Q: What is the target?

A: It is the exonuclease domain of human ISG20L2. The site of interest spans helices, loops and short stretches of strand. All structures and binding effects here come from computation, not experiment.

Q: Here is the target sequence: PRKMVAIDCEMVGTGPKGHVSSLARCSIVNYNGDVLYDEYILPPCHIVDYRTRWSGIRKQHMVNATPFKIARGQILKILTGKIVVGHAIHNDFKALQYFHPKSLTRDTSHIPPLNRKADCPENATMSLKHLTKKLLNRDIQVGKSGHSSVEDAQATMELYKLVEVEWEEHLARNPP

And the starting antibody Fv, each chain numbered sequentially: VH: QVQLVQSGAEVKKPGASVKVSCKASGYTFTSYYMHWVRQAPGQGLEWVGWINPYSGDTFYAQKFRGRVTMTRDTSISTAYMELSRLRSDDTAVYYCARSGTYYYDSGPRFDPWGRGTLVTVSS VL: QAVLTQPPSVSGAPGQRVTISCTGSSSDIGAGYDVHWYQQLPGTAPKLLIYDNSNRPSGVPDRFSGSKSGTSASLAITGLQAEDEADYYCQSYDSSLEGWVFGGGTQLTVL

A model of the two together, with the target as the first chain:
């Protein structure tokens, strides 16, 4: 069977007034939650807003950060041919300037059976923090120093495993 | 209905620049990528690059980097492709084509296409 | 040159079945990216014929069909008709080239 990975990214603000989201950290974990990739990434544009309260990114992280073009190449090599799991994953792919095949993409923010397990409306978009607390009895994104993309990627993989058999069967019968 | 209307044919000399327009109608312009694809006479299709009309972000095929600039004007739902330092082998029909911006939208297929703009580069 | 490989030409008589192959690599079709097919009649822009490997847009006859396996895709045309004489292009995305890629095109001649 195809290998499966989970991805999570942290963004900083670039462009006018810092409103454009640009990739500044990316973490990828395997099925067992082992870290395959975790790098701070230097955006190709001036950083206007580090968004540290949410991103965890500080100026010091950028000093030796991997340039975007290089990091993107490394990340894409890992993702190619694999099932990629994420939460609101379109934002991660947008920041990577990358299209992953629909048939190999799993978005935990859009899986009705997962919402059902959490006693949430099937079509609601629930936060990763909420689902993780409800279904894994874990608090993530705790504190004032920003999110950990490693922690978030690991949580995302664990959430997907809760519905993996059902959802993979569903997608086989209903190809995207 | 969904339409892409392109500017008329151009004749240019080597070393000049050309700017081709593509006016979109019948859909929300900023919700889809706009691509440019060219076809030299008797040849196949060659992808030039894309622009995201919402953000203005662009990505160019390596062959064209440094010579192509894609822009848009969201107030008139129009995308532009400018190719500089023209050579005779840039003679081609240049098409605009729409695609989805994310895998859960319309996907990466090109639909519709403009009718094409012939750019002839000759001395 | 074309990233996806197609035969330069195929031919068939009216009523026959023809197939057009499209062979890619581990970074495009083999990576799981969908294949789309375009028909280009002489002097016209390409038109979407098959999308997402096997789906037909409204207005495309069911005698056109597509499939994908491994690193290759195939377009089949049954009940061949004179108006099918055109150039056919496959298209996918290639992660190593970071862009959309086309086959070199196949000229279909109806005898």
């Amino acid at each position: 069977p195809r290998k499966m990975v989970a991805i999570d990214c942290e963004m900083v603000g670039t462009g006018p007034k810092g409103h454009v989201s640009s990739l500044a950290r990316c973490s990828i974990v395997n099925y067992n939650g082992d870290v395959l990739y975790d790098e701070y990434i230097l955006p190709p544009c001036h950083i206007v807003d580090y968004r540290t309260r949410w991103s965890g990114i500080r100026k010091q992280h950028m000093v030796n950060a991997t340039p975007f073009k290089i990091a993107r190449g490394q990340i894409l090599k890992i993702l190619t041919g694999k099932i990629v799991v994420g939460h609101a994953i379109h934002n991660d792919f947008k920041a990577l300037q990358y299209f992953h095949p629909k048939s190999l993409t799993r978005d935990t923010s859009h899986i009705p059976p997962l919402n059902r397990k959490a006693d949430c409306p099937e079509n609601a978009t629930m936060s990763l923090k909420h689902l993780t607390k409800k279904l894994l009895n874990r608090d993530i994104q705790v504190g004032k120093s920003g999110h950990s993309s490693v922690e978030d990627a690991q949580a995302t993989m664990e959430l997907y495993k809760l519905v993996e058999v059902e959802w993979e069967e569903h997608l086989a019968r209903n190809p995207p | 209905q969904v339409q892409l209307v392109q500017s008329g044919a151009e004749v240019k000399k080597p070393g000049a620049s050309v700017k081709v327009s593509c006016k979109a109608s019948g859909y929300t312009f900023t919700s889809y990528y706009m691509h440019w694809v060219r076809q030299a006479p008797g040849q196949g299709l060659e992808w030039v690059g894309w622009i995201n009309p919402y953000s203005g972000d662009t990505f160019y095929a390596q062959k064209f980097r440094g010579r192509v600039t894609m822009t848009r004007d969201t107030s008139i739902s129009t995308a532009y492709m400018e190719l500089s330092r023209l050579r005779s082998d840039d003679t081609a029909v240049y098409y605009c084509a729409r695609s989805g911006t994310y895998y859960y939208d319309s996907g990466p297929r090109f639909d519709p296409w403009g009718r094409g703009t012939l750019v002839t580069v000759s001395s | 040159q074309a990233v996806l490989t197609q035969p330069p030409s195929v031919s068939g008589a009216p009523g026959q079945r023809v197939t057009i192959s499209c062979t890619g690599s581990s970074s495009d079709i083999g990576a799981g990216y969908d294949v789309h097919w375009y028909q280009q009649l002489p002097g016209t822009a390409p038109k979407l014929l098959i999308y997402d490997n096997s789906n037909r847009p409204s207005g495309v006859p069911d005698r056109f069909s597509g499939s994908k396996s491994g690193t290759s895709a195939s377009l089949a045309i049954t009940g061949l008709q004179a108006e099918d004489e055109a150039d056919y292009y496959c298209q996918s995305y290639d992660s190593s080239l970071e862009g959309w890629v086309f086959g070199g095109g196949t000229q279909l001649t109806v005898l």

What does heavy G100Y/P108S do?

A: Predicted binding stays just as poor. Neither the start nor this CDR-H3 variant can be placed reliably on the target. The start remains the parent, the best design so far, on which each round builds.

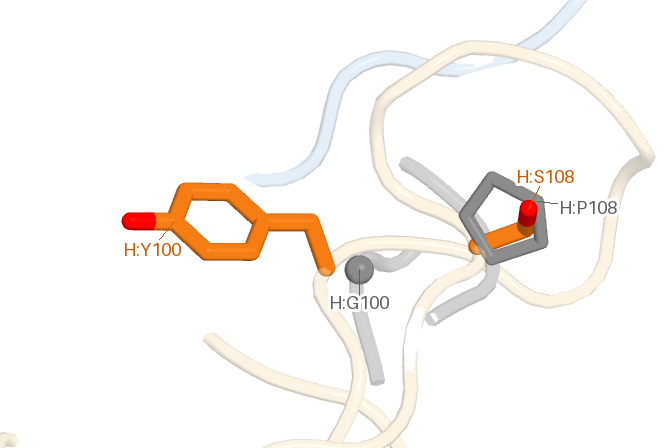
Heavy G100Y/P108S is overlaid with no target residue in range; close-ups show old side chains gray, new ones orange and target residues blue. Only one of the repeated predictions is pictured each time, with dashes for its possible hydrogen bonds; only those that persist from model to model count as bonds in the text.

Q: And heavy S55T with light A31L/D34N?

A: The prediction is equally weak, again with no dependable placement to interpret. The parent stays.

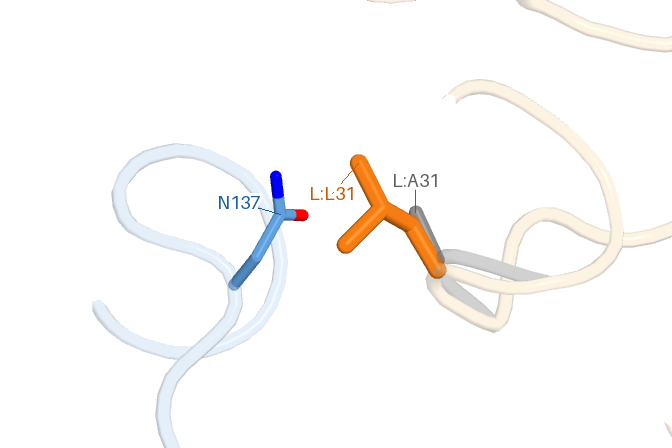
Light A31L is overlaid near target N137.

Q: What about heavy S55T/D57F?

A: That is a large predicted gain, and it becomes the parent. The antibody now has a defined position, with CDR-H2 F57 against target F68, K69 and Q97, and heavy T55 grazing target V20. A nonpolar ring probably suits this patch better than a charged aspartate, although the replacements arrive together.

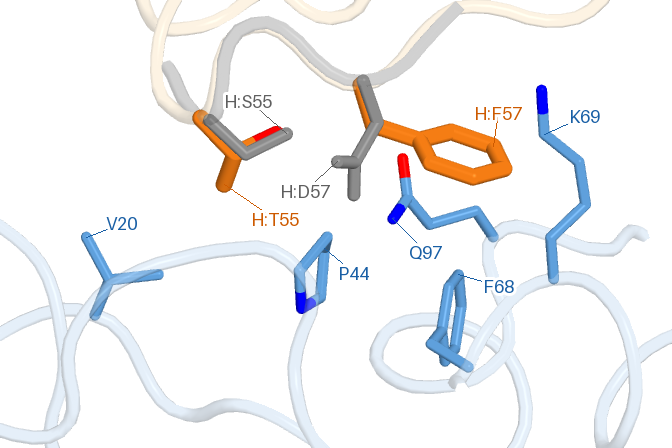
Heavy S55T/D57F is overlaid beside target V20, P44, F68, K69 and Q97.

Q: How does heavy S31A/F57D with light A31L fare?

A: It is predicted to bind worse and is dropped. Heavy D57 hydrogen-bonds to target Q97 but gives up the ring's contacts with F68 and K69, a likely cost. Light L31 meets target T80, while heavy position 31 makes no lasting contact either way.

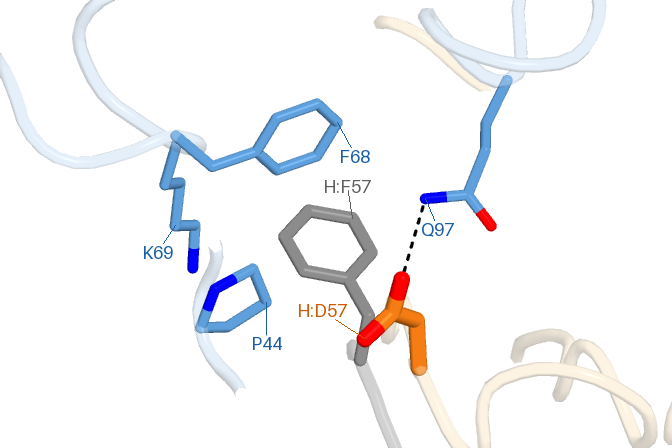
Heavy F57D is shown with target P44, F68, K69 and Q97.

Q: And heavy Y102W with light S95H?

A: Predicted binding hardly moves, so the parent stands. Either ring at heavy 102, in CDR-H3, lies against target H90 and K94, and either residue at light 95 touches target T80.

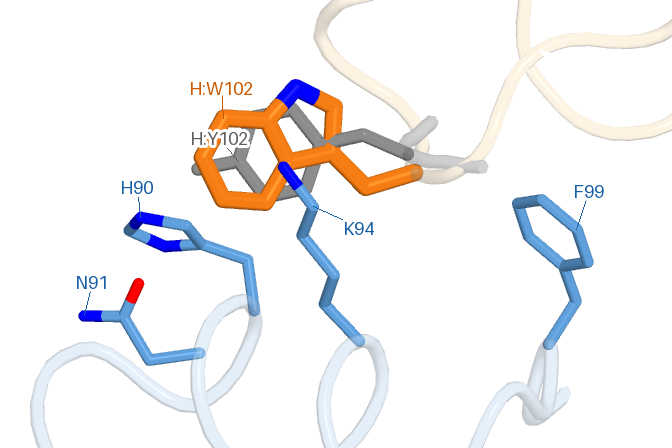
Heavy Y102W appears with target H90, N91, K94 and F99.

Q: What happens with heavy T55S/F57G/P108S?

A: It is predicted to impair binding severely and is discarded. No reliable placement remains. In the parent, heavy F57 covers the target's F68 patch and heavy P108 rests on target F99, so stripping away that nonpolar surface plausibly explains the loss.

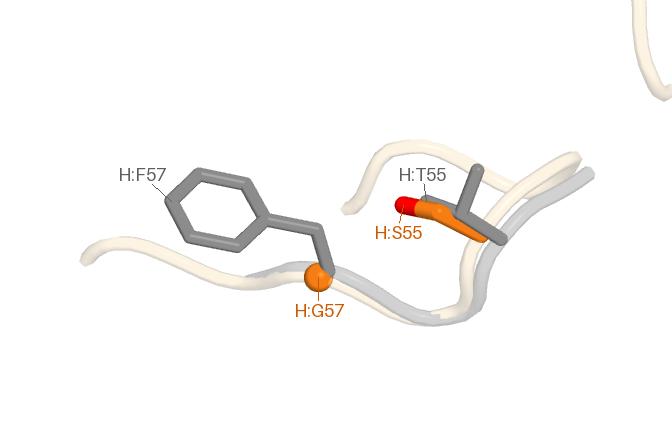
Heavy T55S/F57G is overlaid, with no target residue near enough to draw.

Q: What of heavy T55I/F57D with light A31L?

A: A large predicted loss rules it out. Heavy I55 sits against target V20 and light L31 against target G81, but heavy D57 offers only a hydrogen bond to target Q97. Hydrogen bonds from heavy N52 to Q97 and light Y33 to target Y98 disappear. Aspartate again seems a poor substitute for the ring.

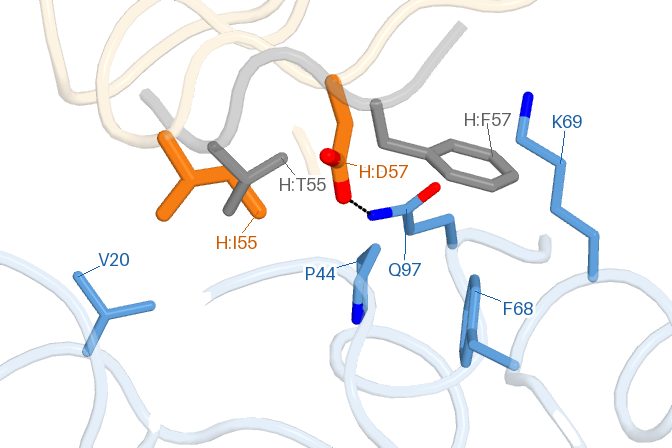
Heavy T55I/F57D is drawn with target V20, P44, F68, K69 and Q97.

Q: And the round with heavy T58E and light A31L?

A: This pair is predicted to improve binding and is carried forward. Heavy E58 keeps the backbone hydrogen bond to target K69 and adds a salt bridge to that lysine. In CDR-L1, where alanine only brushed the surface, L31 settles against target G81. Charge pairing, closer packing or both may contribute.

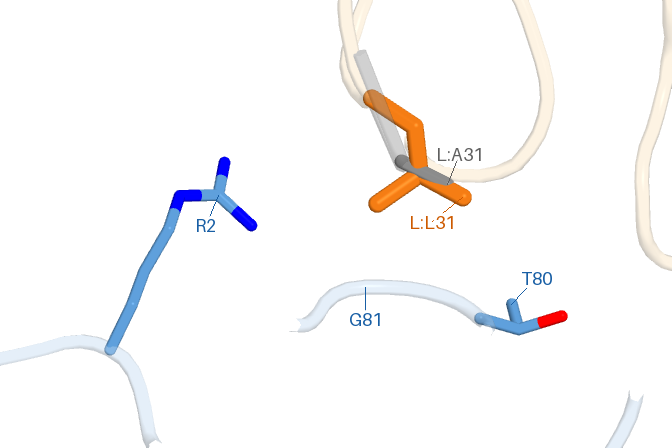
Light A31L is shown beside target R2, T80 and G81.

Q: How about heavy Y33F with light D52E/N55E?

A: It is predicted to diminish binding, so the parent holds. Heavy F33 keeps target Q97 and adds F99, light E52 preserves the salt bridge to target K102, and light 55 still has no stable contact. Those contacts don't explain the loss, though elsewhere heavy W50, T55 and Y103 lose packing.

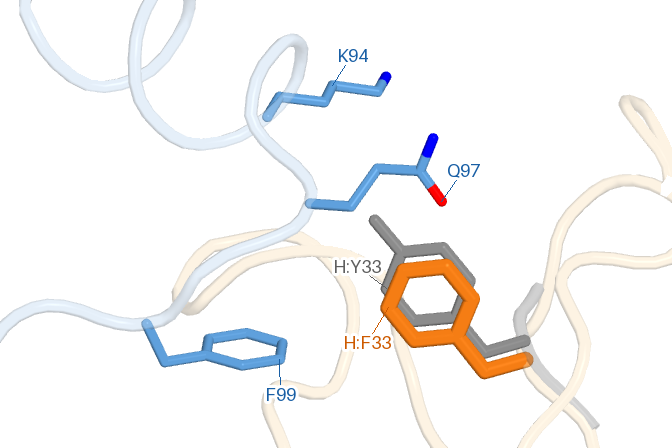
Heavy Y33F appears with target K94, Q97 and F99.

Q: What does heavy Y103V with light Y93F do?

A: The variant is predicted to bind worse and is set aside. Heavy V103 retains target F99 and K102 but no longer reaches H90, and light F93 loses a faint touch on target Y98. Heavy E58's salt bridge also goes, so the cause is hard to assign.

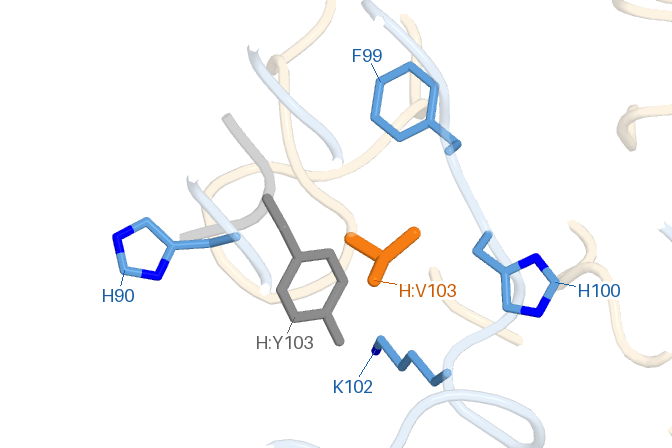
Heavy Y103V is drawn with target H90, F99, H100 and K102.

Q: And heavy Y33F/F57L/S106Q with light N55E?

A: Together they are predicted to boost binding, giving a new parent. Heavy L57 keeps target F68 and trades K69 and R72 for P44, a reasonable nonpolar partner for leucine. Nearby, heavy F59 picks up K69, and heavy Y54 gains target C45 and a hydrogen bond to T14. Heavy F33 stays on target Q97, while heavy 106 and light 55 remain unengaged. CDR-H2 may fit better, but no single replacement can take the credit.

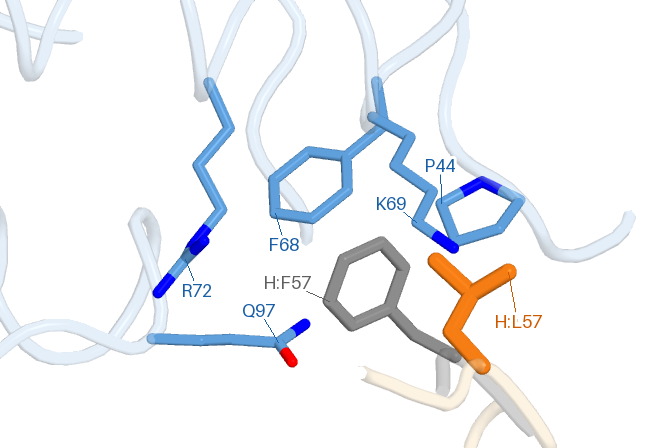
Heavy F57L is shown among target P44, F68, K69, R72 and Q97.

Q: What about heavy F33Q alone?

A: It brings a large predicted loss and is not kept. Glutamine at this CDR-H1 position scarcely reaches target Q97, where the ring lay. Heavy Y102 and Y103 also leave target H90, and Y102 loses its hydrogen bond to target N91. The ring may therefore support CDR-H3 as well as contact the target.

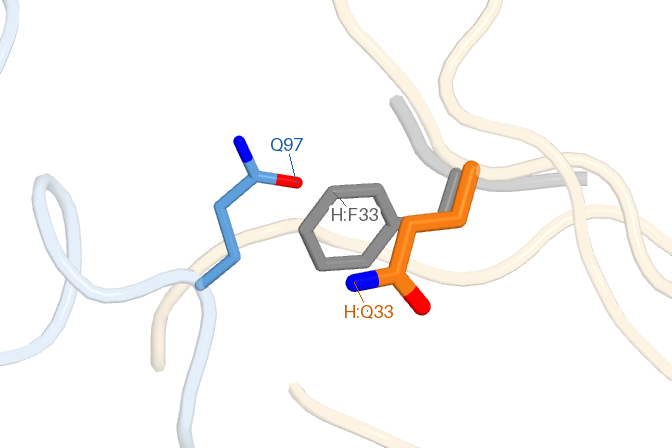
Heavy F33Q appears beside target Q97.

Q: How does light L31M/G32Y/D34Y do?

A: It is predicted to bind far worse, with no trustworthy placement, and the parent stays. Light G32 skims target P101 and S103, perhaps leaving no room for tyrosine, and light Y34 cannot reproduce aspartate's salt bridge to target K102. The effect of light M31 cannot be separated out.

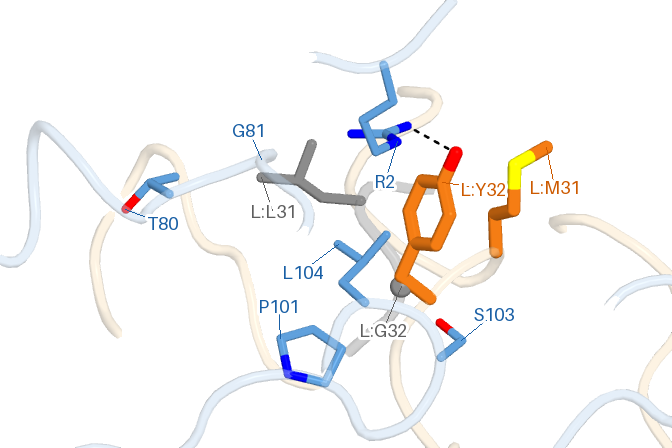
Light L31M/G32Y is drawn with target R2, T80, G81, P101, S103 and L104.

Q: And light D34E/D52E?

A: Predicted binding is about level, so neither replacement is adopted. Light E52 keeps the salt bridge to target K102, while E34 exchanges its own for a hydrogen bond to that residue's backbone. Heavy Y103 shifts from target H90 to F99 and H100, which may compensate.

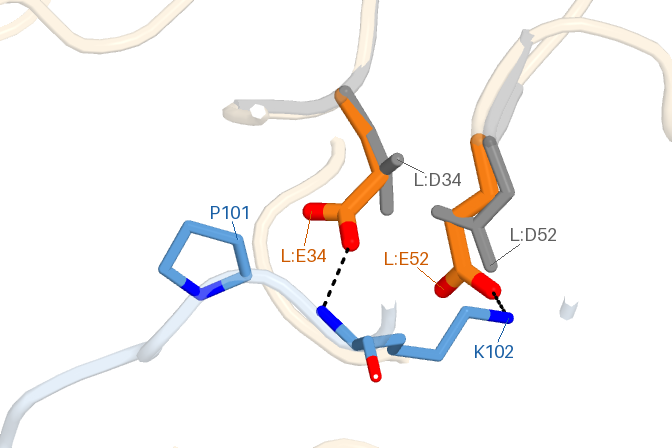
Light D34E/D52E is shown with target P101 and K102.

Q: Which design comes out best overall?

A: The one carrying heavy Y33F/S55T/D57L/T58E/S106Q and light A31L/N55E. It is predicted to bind far better than the start, with a confidently modelled interface.

Its sequence is: VH: QVQLVQSGAEVKKPGASVKVSCKASGYTFTSYFMHWVRQAPGQGLEWVGWINPYTGLEFYAQKFRGRVTMTRDTSISTAYMELSRLRSDDTAVYYCARSGTYYYDQGPRFDPWGRGTLVTVSS VL: QAVLTQPPSVSGAPGQRVTISCTGSSSDIGLGYDVHWYQQLPGTAPKLLIYDNSERPSGVPDRFSGSKSGTSASLAITGLQAEDEADYYCQSYDSSLEGWVFGGGTQLTVL

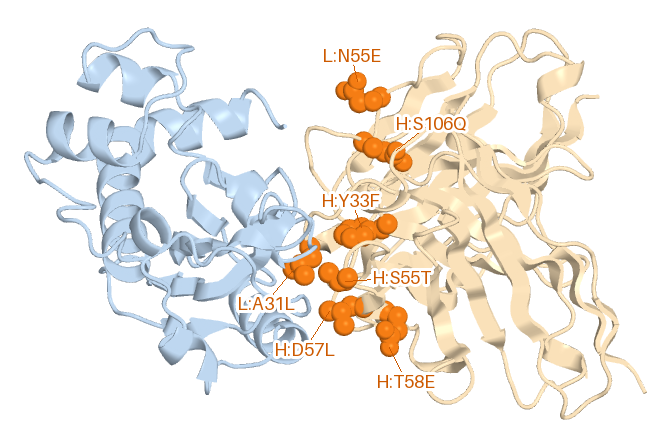
The whole final complex shows the target pale blue, the binder pale orange and side chains differing from the start as orange spheres.

Q: So what does this target want from a binder?

A: The predictions favor a substantial nonpolar side chain at heavy 57, leucine or phenylalanine, against target F68. Around it, heavy Y54, T55 and F59 extend the packing, and heavy E58's backbone bonds to target K69, although its salt bridge is absent from the final model. Target Q97 takes a hydrogen bond from heavy N52 and an aromatic ring at heavy 33, the only position changed in isolation.

They also favor aromatics at heavy 102 to 104 around target H90, with heavy P108 on target F99. On the light chain, L31 meets target G81, Y33 engages target Y98 and P101, and acidic residues at 34 and 52 face target K102.

The predictions argue against glutamine at heavy 33 and, from combined replacements only, against aspartate or glycine at heavy 57, valine at heavy 103, and tyrosines at light 32 and 34.